# Nanobody designs against a Pseudomonas DUF6966 domain-containing protein

Target: MTFDVENSRAIRDVASQMIILLIDGGAGEWGRTLVLQVRNLDSDPESVASNILSMYSGMGSLNDVVLSKDGKILKKENDNLDDLRERLYQLCL

Starting nanobody, numbered sequentially along the chain: QVQLQESGGGLVQAGGSLRLSCAASGRTDDALAMGWFRQAPGKEREFVAAVLAFVDKTYNADSVKGRFTISRDNAKNTVSLQMNSLKPEDTAVYYCAASLYGEMKPEDVDYWGQGTQVTVSS

A model of the two together, with the target as the first chain:
Amino acid sequence: MTFDVENSRAIRDVASQMIILLIDGGAGEWGRTLVLQVRNLDSDPESVASNILSMYSGMGSLNDVVLSKDGKILKKENDNLDDLRERLYQLCL
Amino acid sequence: QVQLQESGGGLVQAGGSLRLSCAASGRTDDALAMGWFRQAPGKEREFVAAVLAFVDKTYNADSVKGRFTISRDNAKNTVSLQMNSLKPEDTAVYYCAASLYGEMKPEDVDYWGQGTQVTVSS
């Protein structure tokens, strides 16, 4: 995938939606990690895409995140996060 | 590291308005949320409003919804709270707060300001 203005906009849009879910669902550390990457998207989009892809690797990765609040699993929010995770992965390939 | 300095507090009549400002020294671009808490005498410090860094999302406590508006200027590293339709029960010390991970419970706040007094008289 080539990185251009339209691809960067799509990455920013999906990541921003994910950031809100992650913060609201008790995964603020991952939310902060994504914010730091999105900050650099205009200046270094290939590096940001590579860094985001690396977040999907290994145990305890972005793929393993489960959103919860007050000890309760947030089913609808986790379903939405699942969709956004897949979309973000495909955009960064 | 980061220091937060509040301004804009004071005495105002019920129904009036005040605008609080919070200037951060150092960089708070690492903090995912900035916002405001307040503490009335004899009460626990309570959440008022917050705004997230780099995304278009704000949060307001139910007691101030529709009356208070939080805004952020990332270039100036400032957060403001516009308080309209003030009531005597809004009387409190207002504290600027920053949270690295975006959780706005008092135990999750990483940086606190010194506080600014807001007094709403009837």
């Amino acid at each position: 995938m080539t990185f251009d203005v339209e691809n960067s906009r799509a990455i920013r849009d999906v990541a921003s939606q994910m950031i809100i879910l992650l913060i609201d669902g008790g995964a603020g550390e991952w939310g902060r990690t994504l914010v730091l990457q999105v900050r650099n998207l205009d200046s270094d989009p290939e590096s940001v895409a590579s860094n985001i892809l690396s977040m999907y690797s290994g145990m305890g990765s972005l793929n393993d995140v489960v959103l919860s609040k007050d000890g309760k699993i947030l089913k609808k929010e986790n379903d939405n996060l699942d969709d956004l995770r897949e979309r973000l992965y495909q955009l960064c390939l | 590291q980061v220091q937060l300095q509040e301004s804009g507090g004071g005495l105002v009549q019920a129904g009036g308005s005040l605008r609080l400002s919070c200037a951060a020294s150092g960089r708070t671009d690492d903090a995912l949320a900035m916002g405001w808490f307040r503490q009335a005498p004899g009460k626990e410090r309570e959440f008022v409003a917050a705004v997230l860094a780099f995304v278009d999302k704000t949060y307001n406590a139910d007691s101030v919804k529709g009356r208070f508006t939080i805004s952020r200027d990332n270039a100036k590293n400032t957060v403001s709270l516009q308080m309209n339709s003030l009531k005597p029960e809004d009387t409190a010390v207002y504290y600027c707060a920053a949270s690295l991970y975006g959780e706005m419970k008092p135990e999750d706040v990483d940086y606190w300001g010194q506080g600014t007094q807001v007094t709403v008289s009837s």

All structures and outcomes here are computed predictions, and real binding may differ.

## Y101→D, E103→Y, D108→E and V109→I

With these four CDR3 changes, the design ranks worse than the starting nanobody, which remains the parent. Y101 originally lies against target G28, E29 and R32, E103 brushes target I23 and G26, and the other two positions make no lasting contact. The variant cannot be placed reliably. An aspartate near target E29 could be repelled, but no change is tested alone.

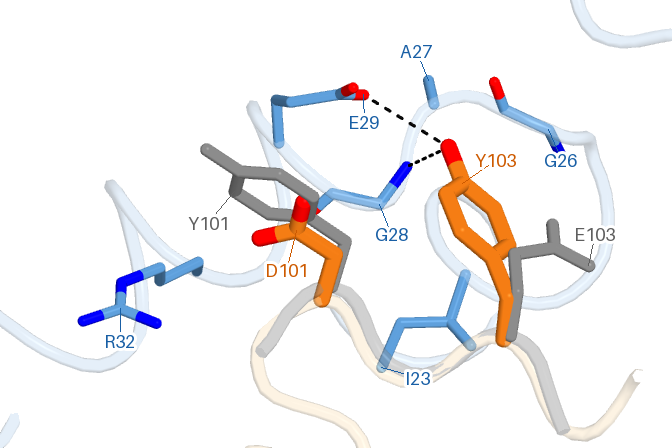
Y101→D and E103→Y near target I23, G26, G28, E29 and R32, with old side chains gray, new ones orange and target residues blue. Each close-up shows one of several predicted models, with close polar atoms joined by dashes; the text counts only contacts that most of the models share.

## D29→S

Serine at this CDR1 position leaves the ranking about level, so the parent stays. D29 makes a salt bridge and a backbone hydrogen bond to target R39, and S29 keeps neither. That pairing appears dispensable, perhaps because water competes well for both charges.

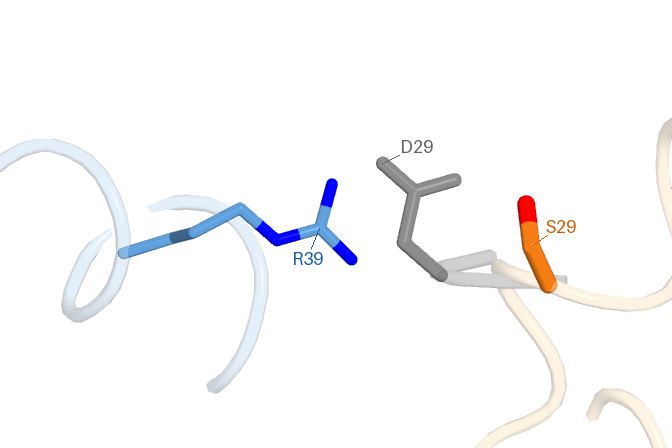
D29→S beside target R39.

## D29→E, K57→Y, Y101→R and G102→M

The modelled interface is about as good as before, and these changes are not kept. E29 of the binder only grazes target R39. In CDR2, Y57 keeps the lysine's contact with target I20 and adds a hydrogen bond to D24. R101 gives up the tyrosine's contacts, while M102 reaches target I23, G31, R32 and V35.

The binder shifts, separating its D30 from target R32 and its L32 from target I23. Methionine covers the same patch that L32 does in the parent, so gains and losses may cancel.

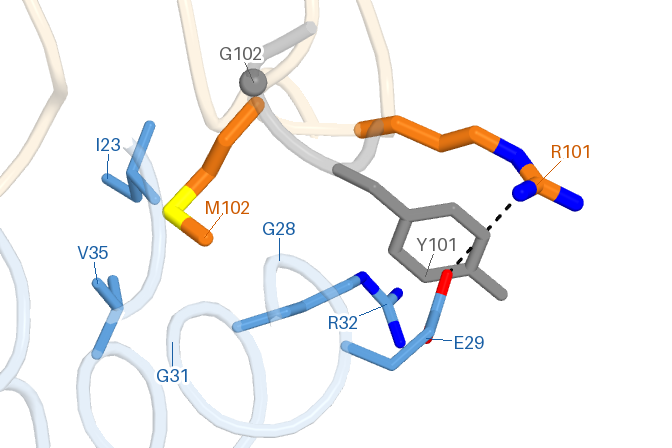
G102→M and Y101→R with target I23, G28, E29, G31, R32 and V35.

## D30→L, L32→D, L52→Y and G102→R

This combination is expected neither to help nor to hurt, and the parent is retained. The two CDR1 changes remove D30's bonds to target R32 and L32's contacts with target I23, G31, R32 and V35. Y52 still meets target I23. R102 forms a salt bridge with target E29 but sits near the like charge of R32.

In a shifted pose, binder Y101 leaves target G28 and E29 for I19 and I23, and binder F54 gains target V38. This new hydrophobic contact may offset the CDR1 losses.

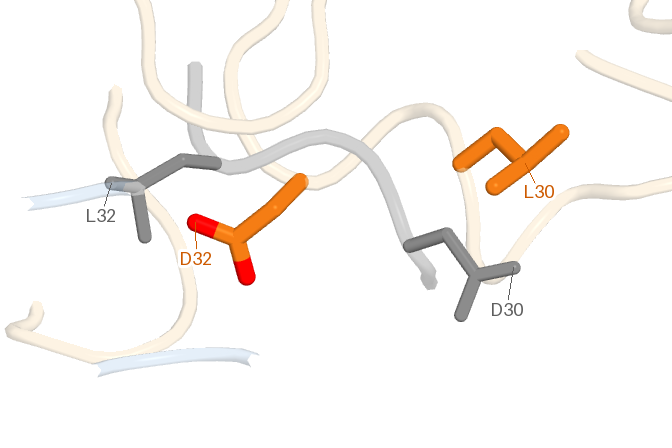
L32→D and D30→L, with the old binder laid onto the new pose and no target residue near enough to draw.

## L32→Y

On its own, this change ranks worse and is dropped. The binder's leucine fits against target I23, G31, V35 and R32, whereas the tyrosine variant has no dependable pose. A bulky ring with a polar tip may be hard to accommodate on this mostly nonpolar patch.

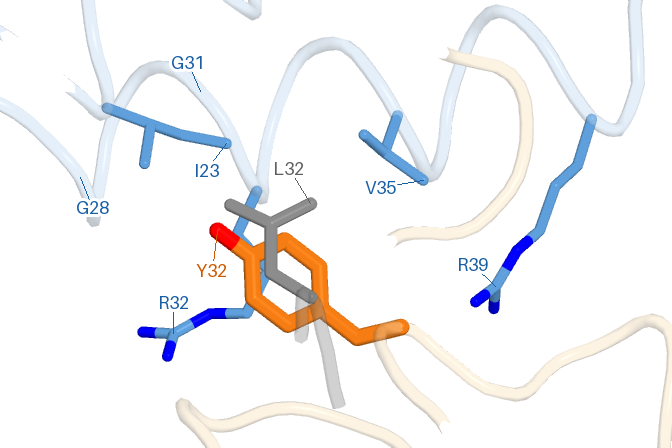
L32→Y amid target I23, G31, R32 and V35.

## Y101→N

The modelled interface improves, making this design the new parent. Asparagine keeps the tyrosine's contacts with target G28 and E29 but lets go of R32. Nearby, binder E103 now settles against target G26 and G28 and hydrogen-bonds to the G28 backbone. A smaller, neutral residue at 101 may let CDR3 approach these glycines, whose lack of side chains leaves the backbone accessible.

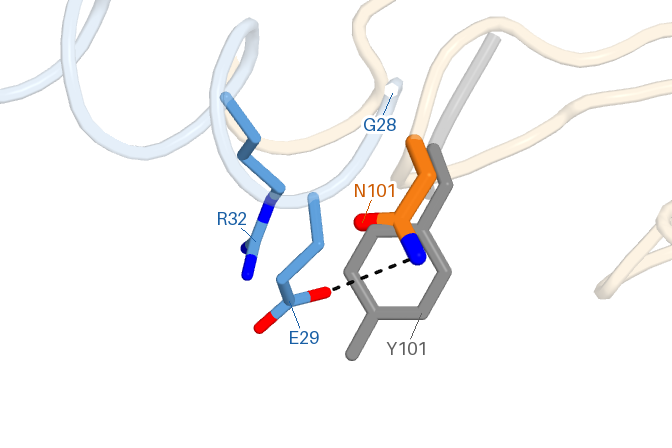
Y101→N beside target G28, E29 and R32.

## A33→G

Removing this CDR1 methyl group is expected to help, and G33 is carried forward with N101. Neither alanine nor glycine makes steady contact with the target, so the contacts do not explain the gain. Extra backbone freedom next to binder L32 is one possibility.

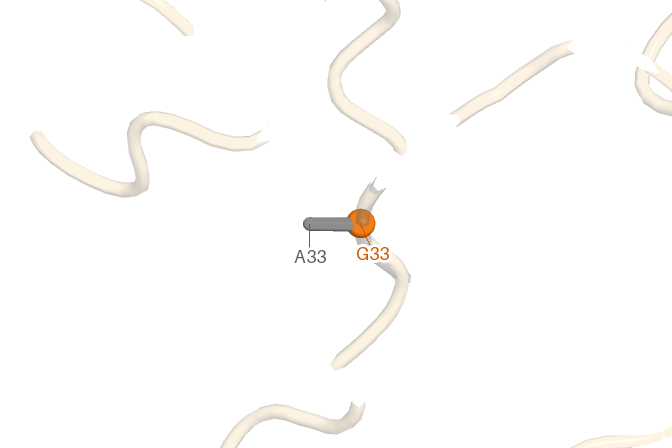
A33→G, with no target residue near enough to draw.

## L32→Q, Y59→D, L100→I and N101→S

This design ranks far worse and is discarded. In the parent, L32 touches target I23, R32 and V35, and Y59 rests on and hydrogen-bonds to target D24. L100 contacts target R32, including through a backbone hydrogen bond, and N101 meets target G28 and E29.

The variant has no trustworthy placement. Glutamine makes a hydrophobic contact polar, and D59 would face another acid, but the four effects cannot be separated.

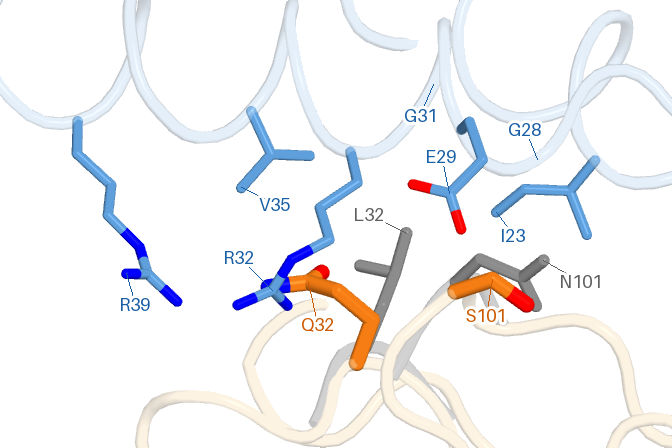
L32→Q and N101→S, laid onto the parent's pose, near target I23, G28, E29, R32 and V35.

## A31→V, G33→A, L52→V and N101→Y

Here the modelled interface deteriorates sharply, so the parent stands. Binder residue 31 trades a glancing contact with target R32 for one with R39, A33 stays off the target, and V52 still meets target I23. Y101 regains target R32 and binder D30 gains a salt bridge to it, but binder E103 no longer sits against target G28. Undoing both earlier gains plausibly accounts for the decline, though the valines may contribute.

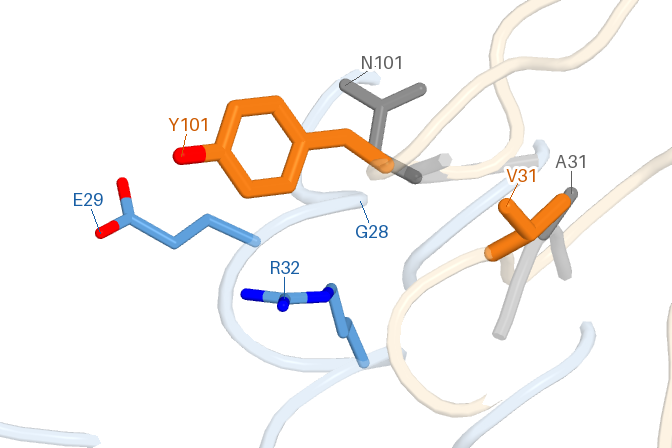
N101→Y and A31→V near target G28, E29 and R32.

## D30→Y, L52→I, Y59→R and E103→D

Together these changes are expected to hurt badly, and none is kept. In the parent, D30 has a backbone hydrogen bond to target R32 and a salt bridge with R39. L52 meets target I23, Y59 bonds to target D24, and E103 lies along target G26 and G28.

No reliable pose emerges, even though arginine could in principle pair with target D24. The shorter D103 might fall short of the target's G28 backbone, but the cause is unresolved.

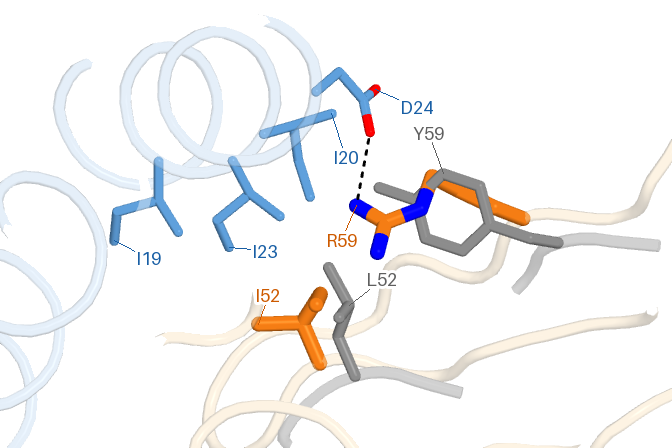
Y59→R and L52→I near target I19, I20, I23 and D24.

## L100→V

The ranking is essentially unchanged, and the parent keeps its leucine. Valine preserves both the contact and the backbone hydrogen bond with target R32, suggesting that leucine's extra length is unnecessary. Elsewhere, binder D30 gains a salt bridge with target R32, while binder F54 loses target V38.

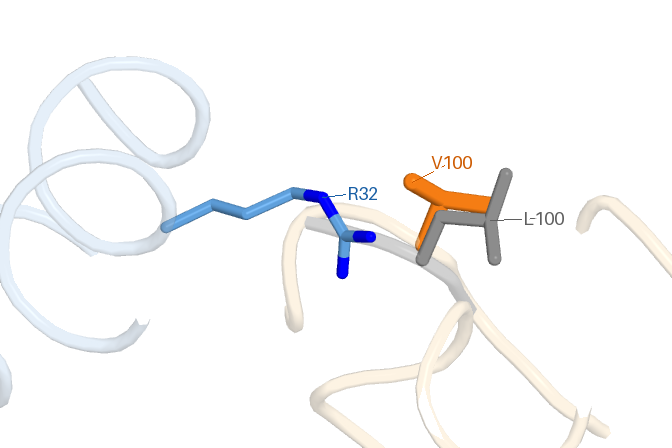
L100→V beside target R32.

## L32→S, F54→P, G102→N and K105→L

The design ranks much worse than the parent and is set aside. L32 and F54 normally cover target I19, I23, R32, V35 and V38 between them, while G102 and K105 only skim target I23 and D70, respectively. The variant's position is uncertain. Losing two large hydrophobic side chains is a likely cause, and proline may also distort CDR2, but neither idea is tested separately.

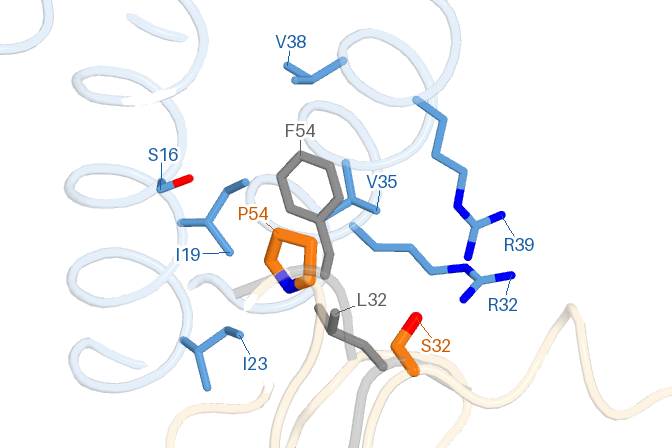
F54→P and L32→S, laid onto the parent's pose, near target I19, I23, R32, V35 and V38.

## M34→V

This CDR1 change makes little difference to the modelled interface and is not adopted. Neither side chain engages the target consistently, which fits a position that usually points into a nanobody's core.

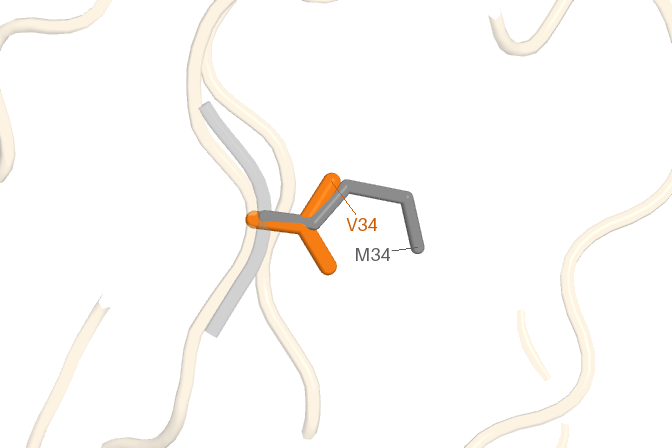
M34→V, with no target residue near enough to draw.

## A31→V, T58→I, L100→V and D108→K

The design ranks better, and all four changes pass into the new parent. V31 loses alanine's faint contact with target R32, and positions 58 and 108 stay clear of the target. V100 still rests against target R32 but without the backbone hydrogen bond, while binder D30 gains a salt bridge to that arginine.

L100→V alone produces the same salt bridge with no improvement, so the contacts do not account for this result. An indirect effect on loop shape or charge is possible.

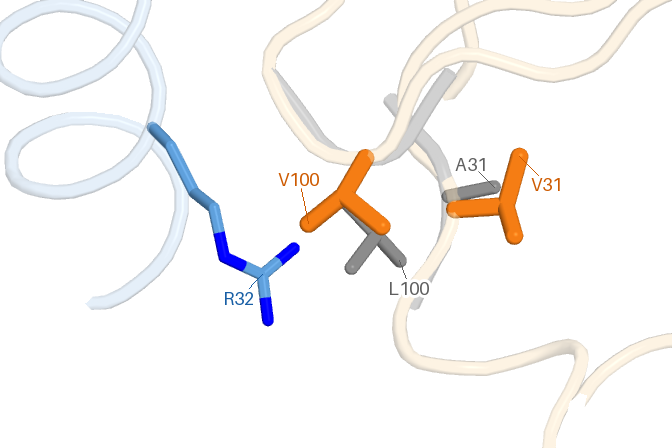
L100→V and A31→V near target R32.

## L52→T

Threonine in this CDR2 position ranks about the same, leaving the parent in place. Smaller and more polar than leucine, it retains only a light touch on target I23. Meanwhile, binder F54 gains target I19 and binder K57 forms a salt bridge with target D24, which may compensate.

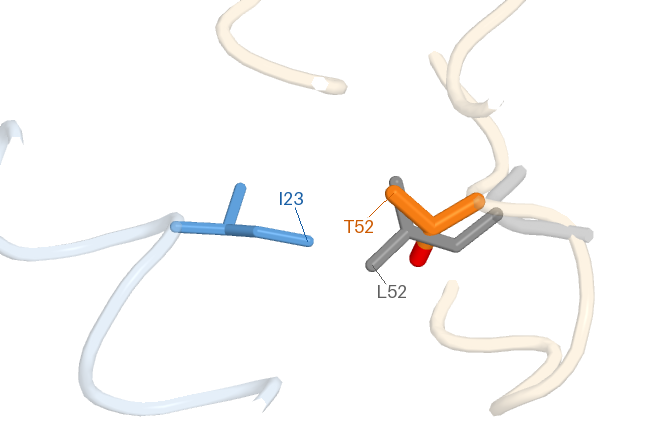
L52→T beside target I23.

## N101→E

With this single change the modelled interface deteriorates greatly, and N101 is retained. Glutamate still touches target G28 and E29, but brings its negative charge close to that of E29. Binder E103 also loses its contacts with target G26 and G28, including the hydrogen bond. Repulsion probably displaces this stretch of CDR3.

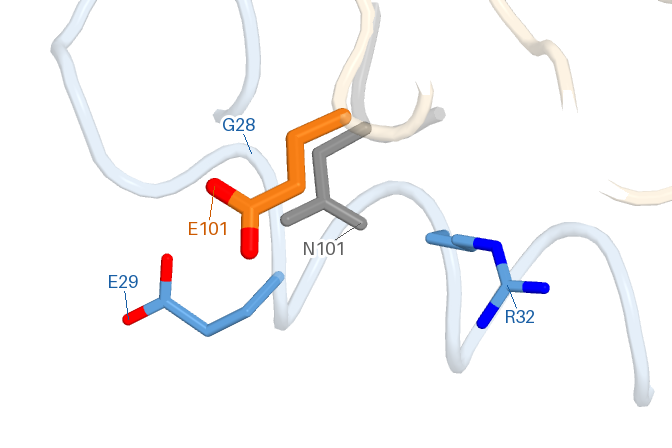
N101→E beside target G28, E29 and R32.

## What the predictions favor

The best design carries A31→V, A33→G, T58→I, L100→V, Y101→N and D108→K. It ranks far better than the start, and its predicted interface is moderately confident.

Final sequence: QVQLQESGGGLVQAGGSLRLSCAASGRTDDVLGMGWFRQAPGKEREFVAAVLAFVDKIYNADSVKGRFTISRDNAKNTVSLQMNSLKPEDTAVYYCAASVNGEMKPEKVDYWGQGTQVTVSS

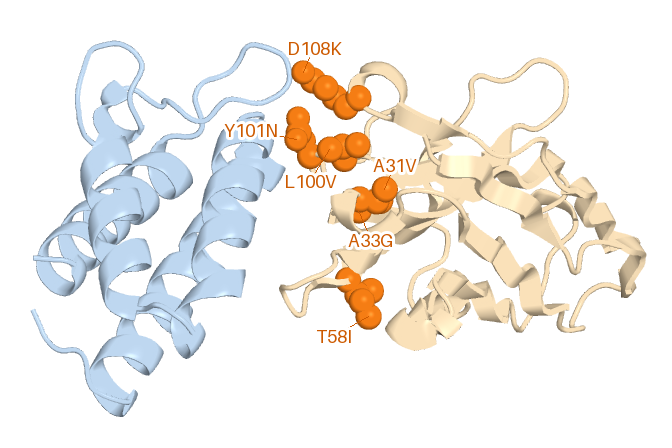
The final complex, with the target pale blue, the binder pale orange and side chains that differ from the start as orange spheres.

The predictions favor hydrophobic cover for the target's helical surface. Binder L32 meets target I23, R32 and V35, L52 meets I23, F54 meets V35 and R39, and V55 meets S16 and I19. Leucine is preferred to tyrosine at binder position 32, while 52 tolerates threonine.

Polar contacts accompany this patch. Binder D30 pairs with target R32, which V100 also touches. Binder Y59 hydrogen-bonds to target D24, and K57 lies against target I20. The evidence for keeping binder D30, F54 and Y59 comes only from their contacts and from combined changes, and D30 can be lost in a shifted pose. The salt bridge from binder D29 appears optional.

The clearest preference is near target G26, G28 and E29: a compact, neutral asparagine at binder position 101, with E103 free to reach the target's G28 backbone. Glycine at binder position 33 is also favored, for reasons the contacts leave open. The predictions argue against an acid at 101, a bulky ring at 32, and replacing several contact residues at once, which often leaves the binder without a clear pose.